Biochemist: Which surface of the target does the binder cover?

Structural biologist: A strand edge, the helix beside it and some nearby loops. The target is a KilA-N domain-containing protein from Halodesulfovibrio sp., and the binder is a nanobody. Structures and binding effects here are model predictions, so experiments could show something different.

Biochemist: The target reads: MKRQVELTFNGITALIESDDEGFFNLKDIWKSFKLPDSKRPQNWRDEMRRVLENDAKLRHYGKGRNSKLLADEDAVYAYAGWVQPEFAF

The starting nanobody, numbered sequentially along its chain, is: QVQLQESGGGLVQPGGSLRLSCSASGSTSGIFGMGWYRQALGKQRELVANIVNDRVIIYIDSVKGRFTISRDNAKNMVYLQMNSLKPEDTAVYFCNAESYVDEDTDGSIDYWGQGTQVTVSS

In silico complex, binder last:
């Protein structure tokens, strides 16, 4: 089932649509906000990332420009928290 | 290489509407994002709206609810429907396309149009 997430940071609002399985491509989020290389989803390597992967809330597929790091809604919010702690974005 | 051409700018009264169009030509198969930026006199260019992979749509809060971005991938077109225009929206509007450089996921390049003037005056 398709889902939508809304993220608002620093005067910018993103409307993000999931795939048919309810998963969001974190790479698309990183690209759309034009985030720095240090905030690439592949560089997210903390314990929260590992917990989400163990719960199948975060999944990696493919390689090259077609690669995906697919996240359910919980994992999207967790990635956003990693990218922008409460005071910086 | 990608070439972008904007159209649809002009002079309009407050509360009016304009529809901007941008066509992309050239090596367009790698384009993953298209959007609109604007630059008011004496200010830096700022994002207005963006679409990435038809999955993420971004608006700055000052235009959300008034502007609608849309994309026709078959025609390599992006549009900006601007409703309820305000004098603060006066600027040169630039079309942007972001494209992969090669098969590596992380390399990209931005292409820009020449800009189209939008003037909202009472």
């Amino acid at each position: 089932m398709k889902r939508q997430v809304e993220l608002t940071f620093n005067g910018i609002t993103a409307l993000i649509e999931s795939d048919d399985e309810g998963f969001f491509n974190l790479k698309d989020i990183w690209k759309s906000f034009k985030l720095p290389d240090s905030k690439r989803p592949q560089n997210w390597r903390d314990e929260m990332r590992r917990v989400l992967e163990n719960d199948a809330k975060l999944r990696h597929y493919g390689k090259g420009r077609n690669s995906k790091l697919l996240a359910d809604e919980d994992a999207v919010y967790a990635y956003a928290g990693w990218v922008q702690p409460e005071f910086a974005f | 290489q990608v070439q972008l051409q904007e159209s649809g700018g002009g002079l309009v009264q407050p509360g009016g509407s304009l529809r901007l169009s941008c066509s992309a030509s050239g090596s367009t198969s790698g384009i993953f994002g298209m959007g609109w930026y604007r630059q008011a006199l004496g200010k830096q260019r700022e994002l207005v709206a963006n679409i990435v992979n038809d999955r993420v749509i971004i608006y700055i809060d000052s235009v959300k609810g008034r502007f609608t971005i849309s994309r026709d991938n078959a025609k390599n077109m992006v549009y900006l429907q601007m409703n309820s225009l305000k004098p603060e929206d006066t600027a040169v509007y630039f079309c942007n396309a972001e494209s992969y450089v090669d098969e590596d996921t992380d390399g990209s390049i931005d292409y820009w149009g020449q800009g189209t003037q939008v003037t909202v005056s009472s």

What is the predicted effect of the binder swap Arg55Lys?

Structural biologist: Positive, so it becomes the running best. In CDR2, either residue forms a salt bridge with target Glu17 and hydrogen-bonds to the backbone of Glu17 and Ser18, despite the like charge of nearby Lys2. Lysine also rests against Glu17, suggesting a closer fit.

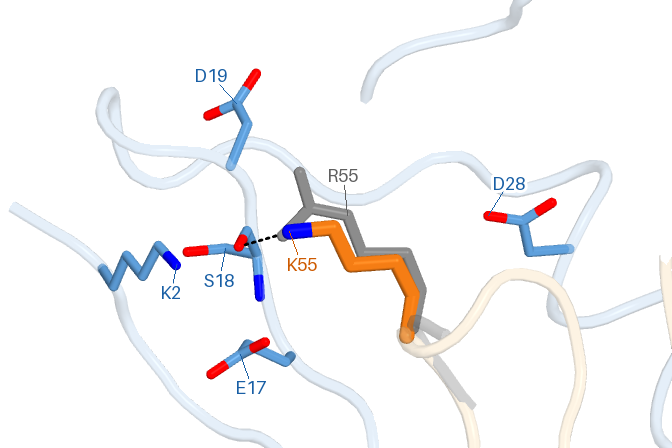
Arg55Lys near target Lys2, Glu17 and Ser18, with the old side chain gray, the new one orange and target residues blue. Dashes in these pictures mark polar contacts in a single prediction; some don't hold up in repeat predictions, and the text doesn't count them.

Biochemist: Is Phe32Thr+Asp106Ser expected to bind more strongly, more weakly or the same?

Structural biologist: Far more weakly. Phe32 in CDR1 lies against target Lys31, and Asp106 in CDR3 pairs with target Lys27 and Arg40. Neither small, neutral replacement keeps a steady contact, and CDR2 loses some packing too. Either swap could be responsible.

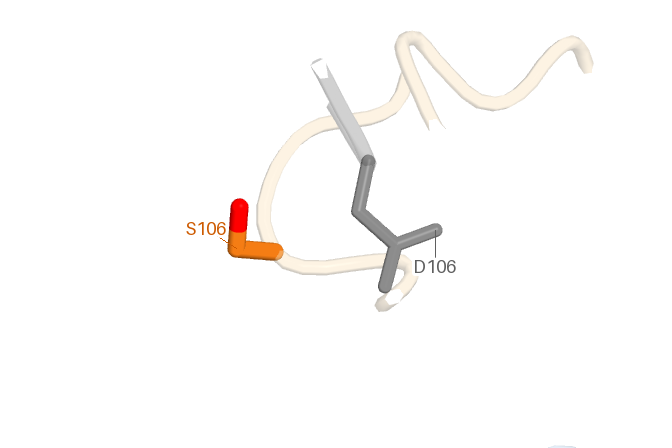
Asp106Ser, with the old binder laid onto the new pose and no target residue close enough to draw.

Biochemist: Does Tyr100Asn+Asp110Glu leave predicted binding unchanged?

Structural biologist: Yes, roughly. In CDR3, Tyr100 hydrogen-bonds to target Lys31 and leans on it and Arg65, whereas asparagine only brushes Lys31. Glu110 preserves the salt bridge to target Lys34. The ring may be dispensable, unless the swaps offset each other.

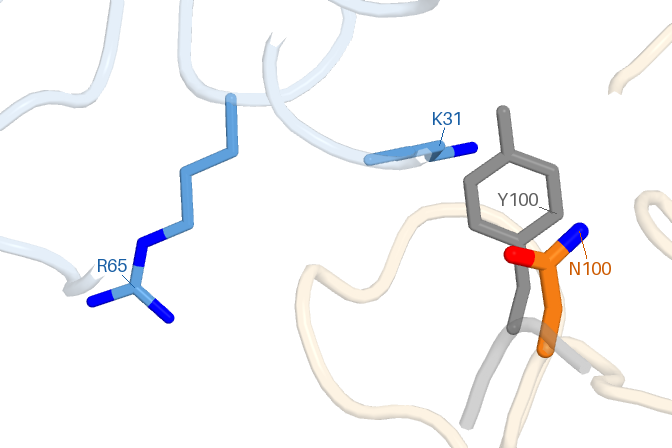
Tyr100Asn beside target Lys31 and Arg65.

Biochemist: Does Val52Glu+Thr105Asn hold the modelled target more firmly than the running best does?

Structural biologist: No, far less firmly, and the binder cannot be placed reliably. Val52 in CDR2 sits against target Asp28, Lys31 and Ser32, while Thr105 in CDR3 only skims Gly64 and Arg65. A carboxylate beside Asp28 could be repelled, though this step doesn't separate the swaps.

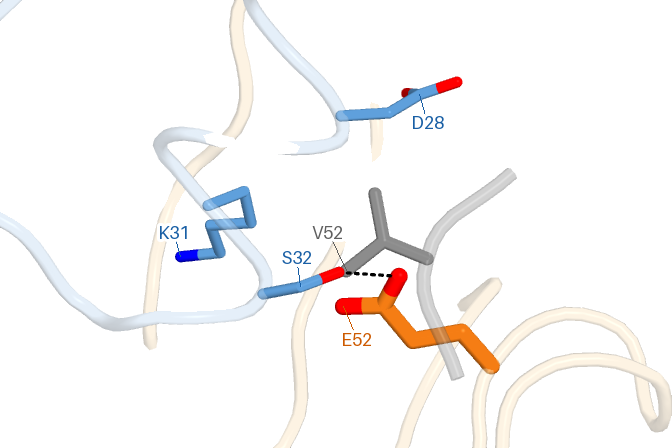
Val52Glu with target Asp28, Lys31 and Ser32.

Biochemist: Predicted gain, loss or no change from Gly30Phe+Asn50Val?

Structural biologist: Loss. Gly30 in CDR1 grazes target Arg65, and Asn50 in CDR2 grazes target Ser32 and Lys34. Neither hydrophobic replacement finds a steady partner. Binder Val52 also slips off target Asp28, and binder Ile58 off Phe33, so the damage may be indirect.

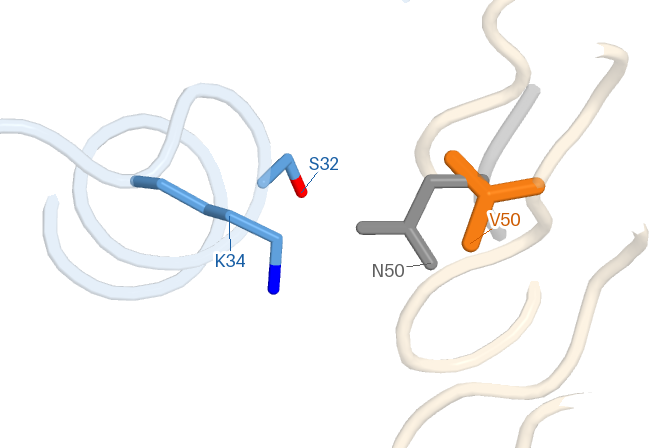
Asn50Val near target Ser32 and Lys34.

Biochemist: With Asp110Tyr, would the binder be expected to hold on more firmly?

Structural biologist: No, less firmly. The CDR3 salt bridge to target Lys34 gives way to a glancing contact. Since glutamate is tolerated here in the earlier pair, the negative charge is probably what matters.

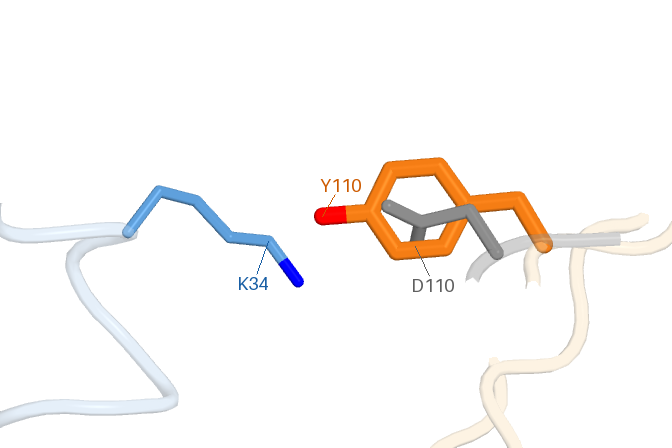
Asp110Tyr beside target Lys34.

Biochemist: What does Ile58Leu do to predicted binding?

Structural biologist: It improves it, and the swap joins the running best. Both isomers fill a largely hydrophobic patch of target Ile12, Ala14, Ser32 and Phe33. With leucine, binder Asn50 gains a hydrogen bond to the Ser32 backbone, so the different branching may let CDR2 settle better.

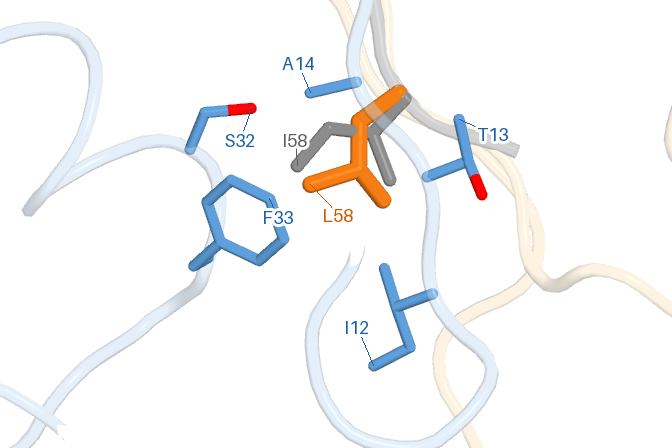
Ile58Leu among target Ile12, Ala14, Ser32 and Phe33.

Biochemist: How would the predictions sort Asp104Glu: stronger, weaker or no change?

Structural biologist: No change. Either acid at this CDR3 position only skims target Gly64 and Arg65. Binder Glu103 picks up a salt bridge with Arg65, without evident benefit.

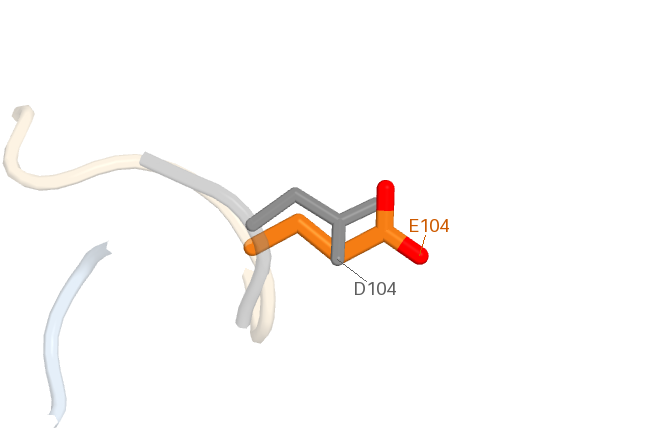
Asp104Glu, with no target residue close enough to draw.

Biochemist: Is computed binding unchanged by Lys55Leu+Val56Asn?

Structural biologist: No, it falls sharply. Leu55 loses lysine's hold on target Glu17 and Ser18. Asn56 hydrogen-bonds to target Asp28 but gives up valine's packing against Ile16, Asp28 and Ser32. Binder Ile57, Tyr59 and Asp61 also lose their backbone bonds to target Leu15, Thr13 and Gly11, respectively. Together, the swaps seem to unzip the strand pairing.

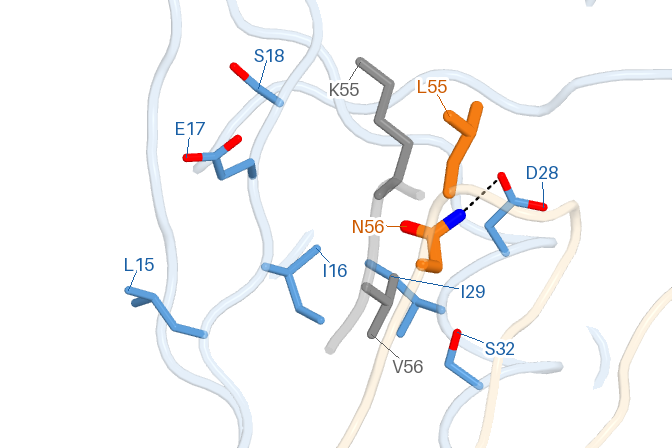
Lys55Leu+Val56Asn with target Ile16, Glu17, Ser18, Asp28 and Ser32.

Biochemist: I'm curious whether Asn96Asp gives a firmer predicted grip than the running best.

Structural biologist: No, about as firm. At the base of CDR3, a faint contact with target Lys34 becomes a salt bridge. That lysine already has acidic partners, so perhaps another adds little.

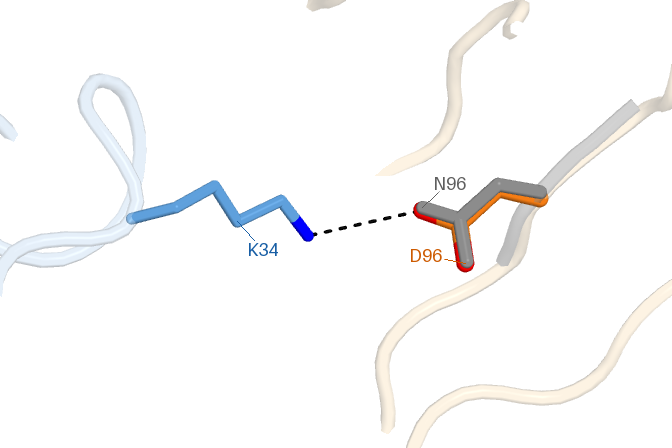
Asn96Asp beside target Lys34.

Biochemist: Is Asp104Trp a computed gain, a loss or neither?

Structural biologist: Neither. Like aspartate, the large indole makes only passing contact with target Gly64 and Arg65, suggesting there is room here but no pocket to fill.

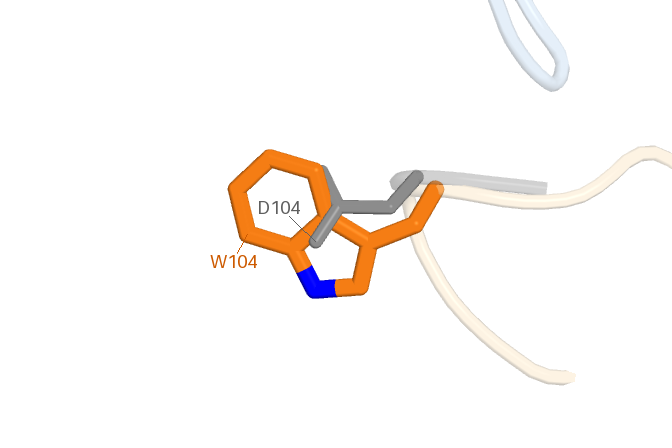
Asp104Trp, with no target residue near enough to show.

Biochemist: Would Leu58Ser tighten the modelled hold?

Structural biologist: No, it stays about the same. Serine leaves target Ile12 and Phe33 but still meets Ala14 and hydrogen-bonds to Ser32, while binder framework Leu47 now covers Ile12. Those contacts may compensate. Leucine stays.

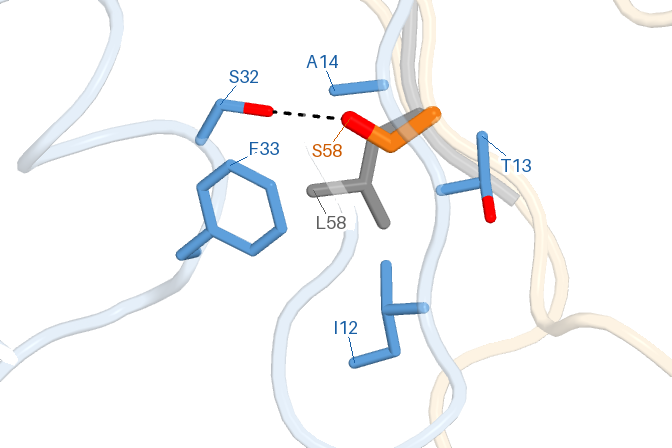
Leu58Ser with target Ile12, Ala14, Ser32 and Phe33.

Biochemist: And the predicted effect of Gly30Ser+Leu58Phe?

Structural biologist: Strongly negative, with no trustworthy bound structure. Gly30 only grazes target Arg65, whereas Leu58 nestles between the target's strand and helix. A rigid ring might not fit there, though losing glycine's flexibility could also contribute.

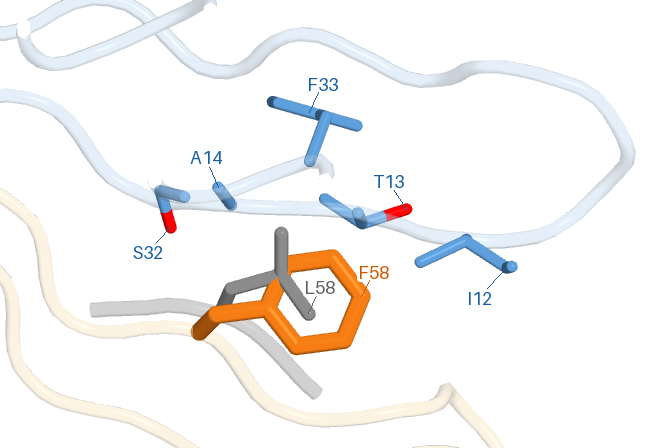
Leu58Phe with target Ile12, Ala14, Ser32 and Phe33.

Biochemist: Stronger, weaker or unchanged predicted binding with Asp54Gly?

Structural biologist: Weaker. Both residues have only a marginal contact with target Glu17, so the contacts don't explain it. Glycine might loosen this part of CDR2.

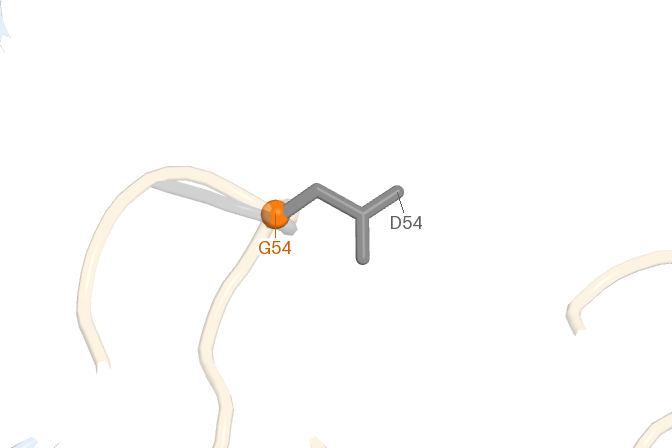
Asp54Gly, with no target residue within drawing range.

Biochemist: Does Leu58Trp leave the expected binding where it is?

Structural biologist: No, it drops steeply, and the binder's placement becomes uncertain. Leucine fits against target Ile12, Ala14, Ser32 and Phe33, and tryptophan is probably too bulky for that space. This single swap supports the suspicion about phenylalanine.

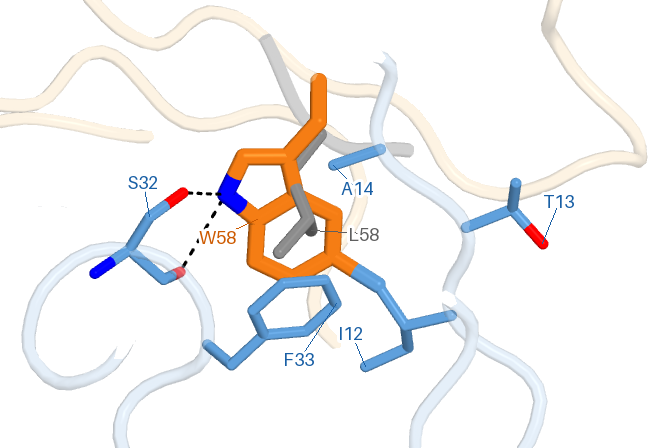
Leu58Trp with target Ile12, Ala14, Ser32 and Phe33.

Biochemist: Is the target predicted to be held more firmly with Val56Ile+Ser99Val?

Structural biologist: Yes, and both swaps enter the running best. Ile56 keeps valine's contacts with target Ile16, Asp28 and Ser32 and also reaches Ile29. Position 99 in CDR3 has no steady contact either way. Binder Glu98 gains a salt bridge to target Lys31, and binder Phe32 and Leu47 add packing, while Asn50 and Val52 lose contacts. Fuller hydrophobic packing at 56 is a plausible cause, but Val99 could help by shaping its loop.

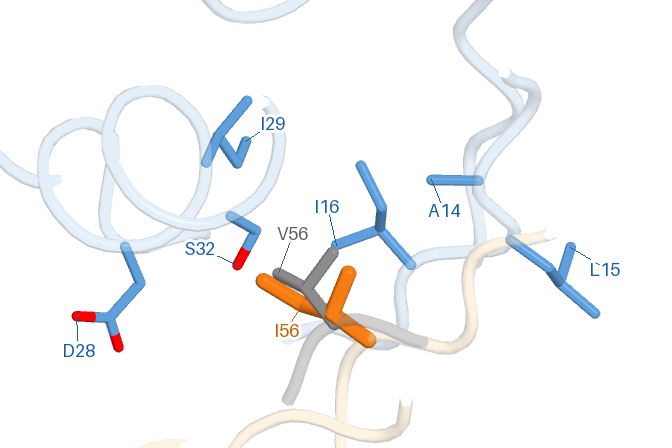
Val56Ile among target Ile16, Asp28, Ile29 and Ser32.

Biochemist: Gain, loss or no change in the prediction for Asp104Tyr?

Structural biologist: No change. In this running best, Asp104 rests against target Arg65 and forms a salt bridge with it, while tyrosine merely brushes it. That pairing seems to contribute little, so aspartate stays.

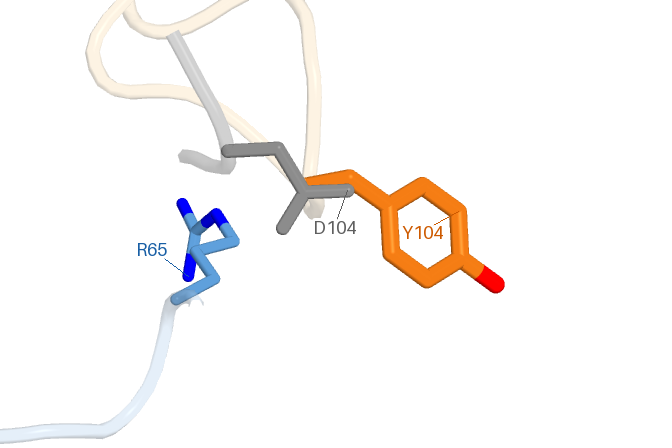
Asp104Tyr beside target Arg65.

Biochemist: Which design comes out best overall?

Structural biologist: The one carrying Arg55Lys+Val56Ile+Ile58Leu+Ser99Val. It is predicted to bind far better than the start, with a confidently modelled interface.

Its sequence is: QVQLQESGGGLVQPGGSLRLSCSASGSTSGIFGMGWYRQALGKQRELVANIVNDKIILYIDSVKGRFTISRDNAKNMVYLQMNSLKPEDTAVYFCNAEVYVDEDTDGSIDYWGQGTQVTVSS

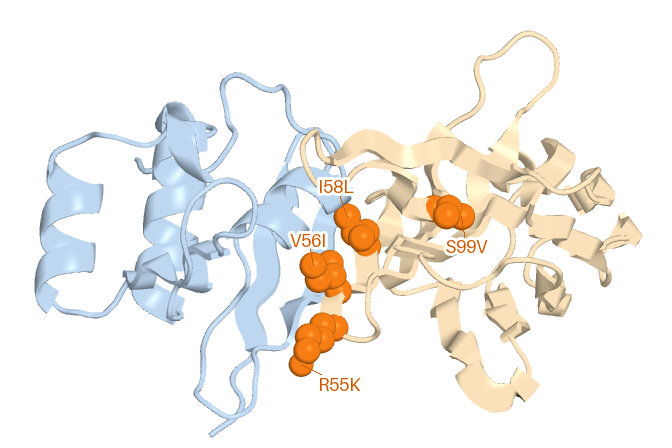
The final complex, with the target pale blue, the binder pale orange and side chains that differ from the start as orange spheres.

Biochemist: So what does this target want from a binder?

Structural biologist: The predictions favor backbone pairing from binder 55, 57, 59 and 61 along the target's edge from Gly11 to Glu17. They prefer lysine over arginine at 55, and an aliphatic residue at 56, with isoleucine in the best design. At 58, leucine suits the patch around target Ala14 and Phe33, and serine is tolerated.

They also favor acids facing the target's basic residues: at binder 110 for Lys34, and probably at 106 for Lys27 and Arg40 and at 98 for Lys31 and Lys34. An extra acid at 96 brings no predicted benefit, and 104 accepts very different side chains.

Avoid tryptophan at 58, glycine at 54 and tyrosine at 110. On evidence from paired swaps only, be wary of phenylalanine at 58, an acid at 52, a polar residue at 56, removing the charge at 55 or 106, shrinking Phe32, and hydrophobic replacements at 30 and 50.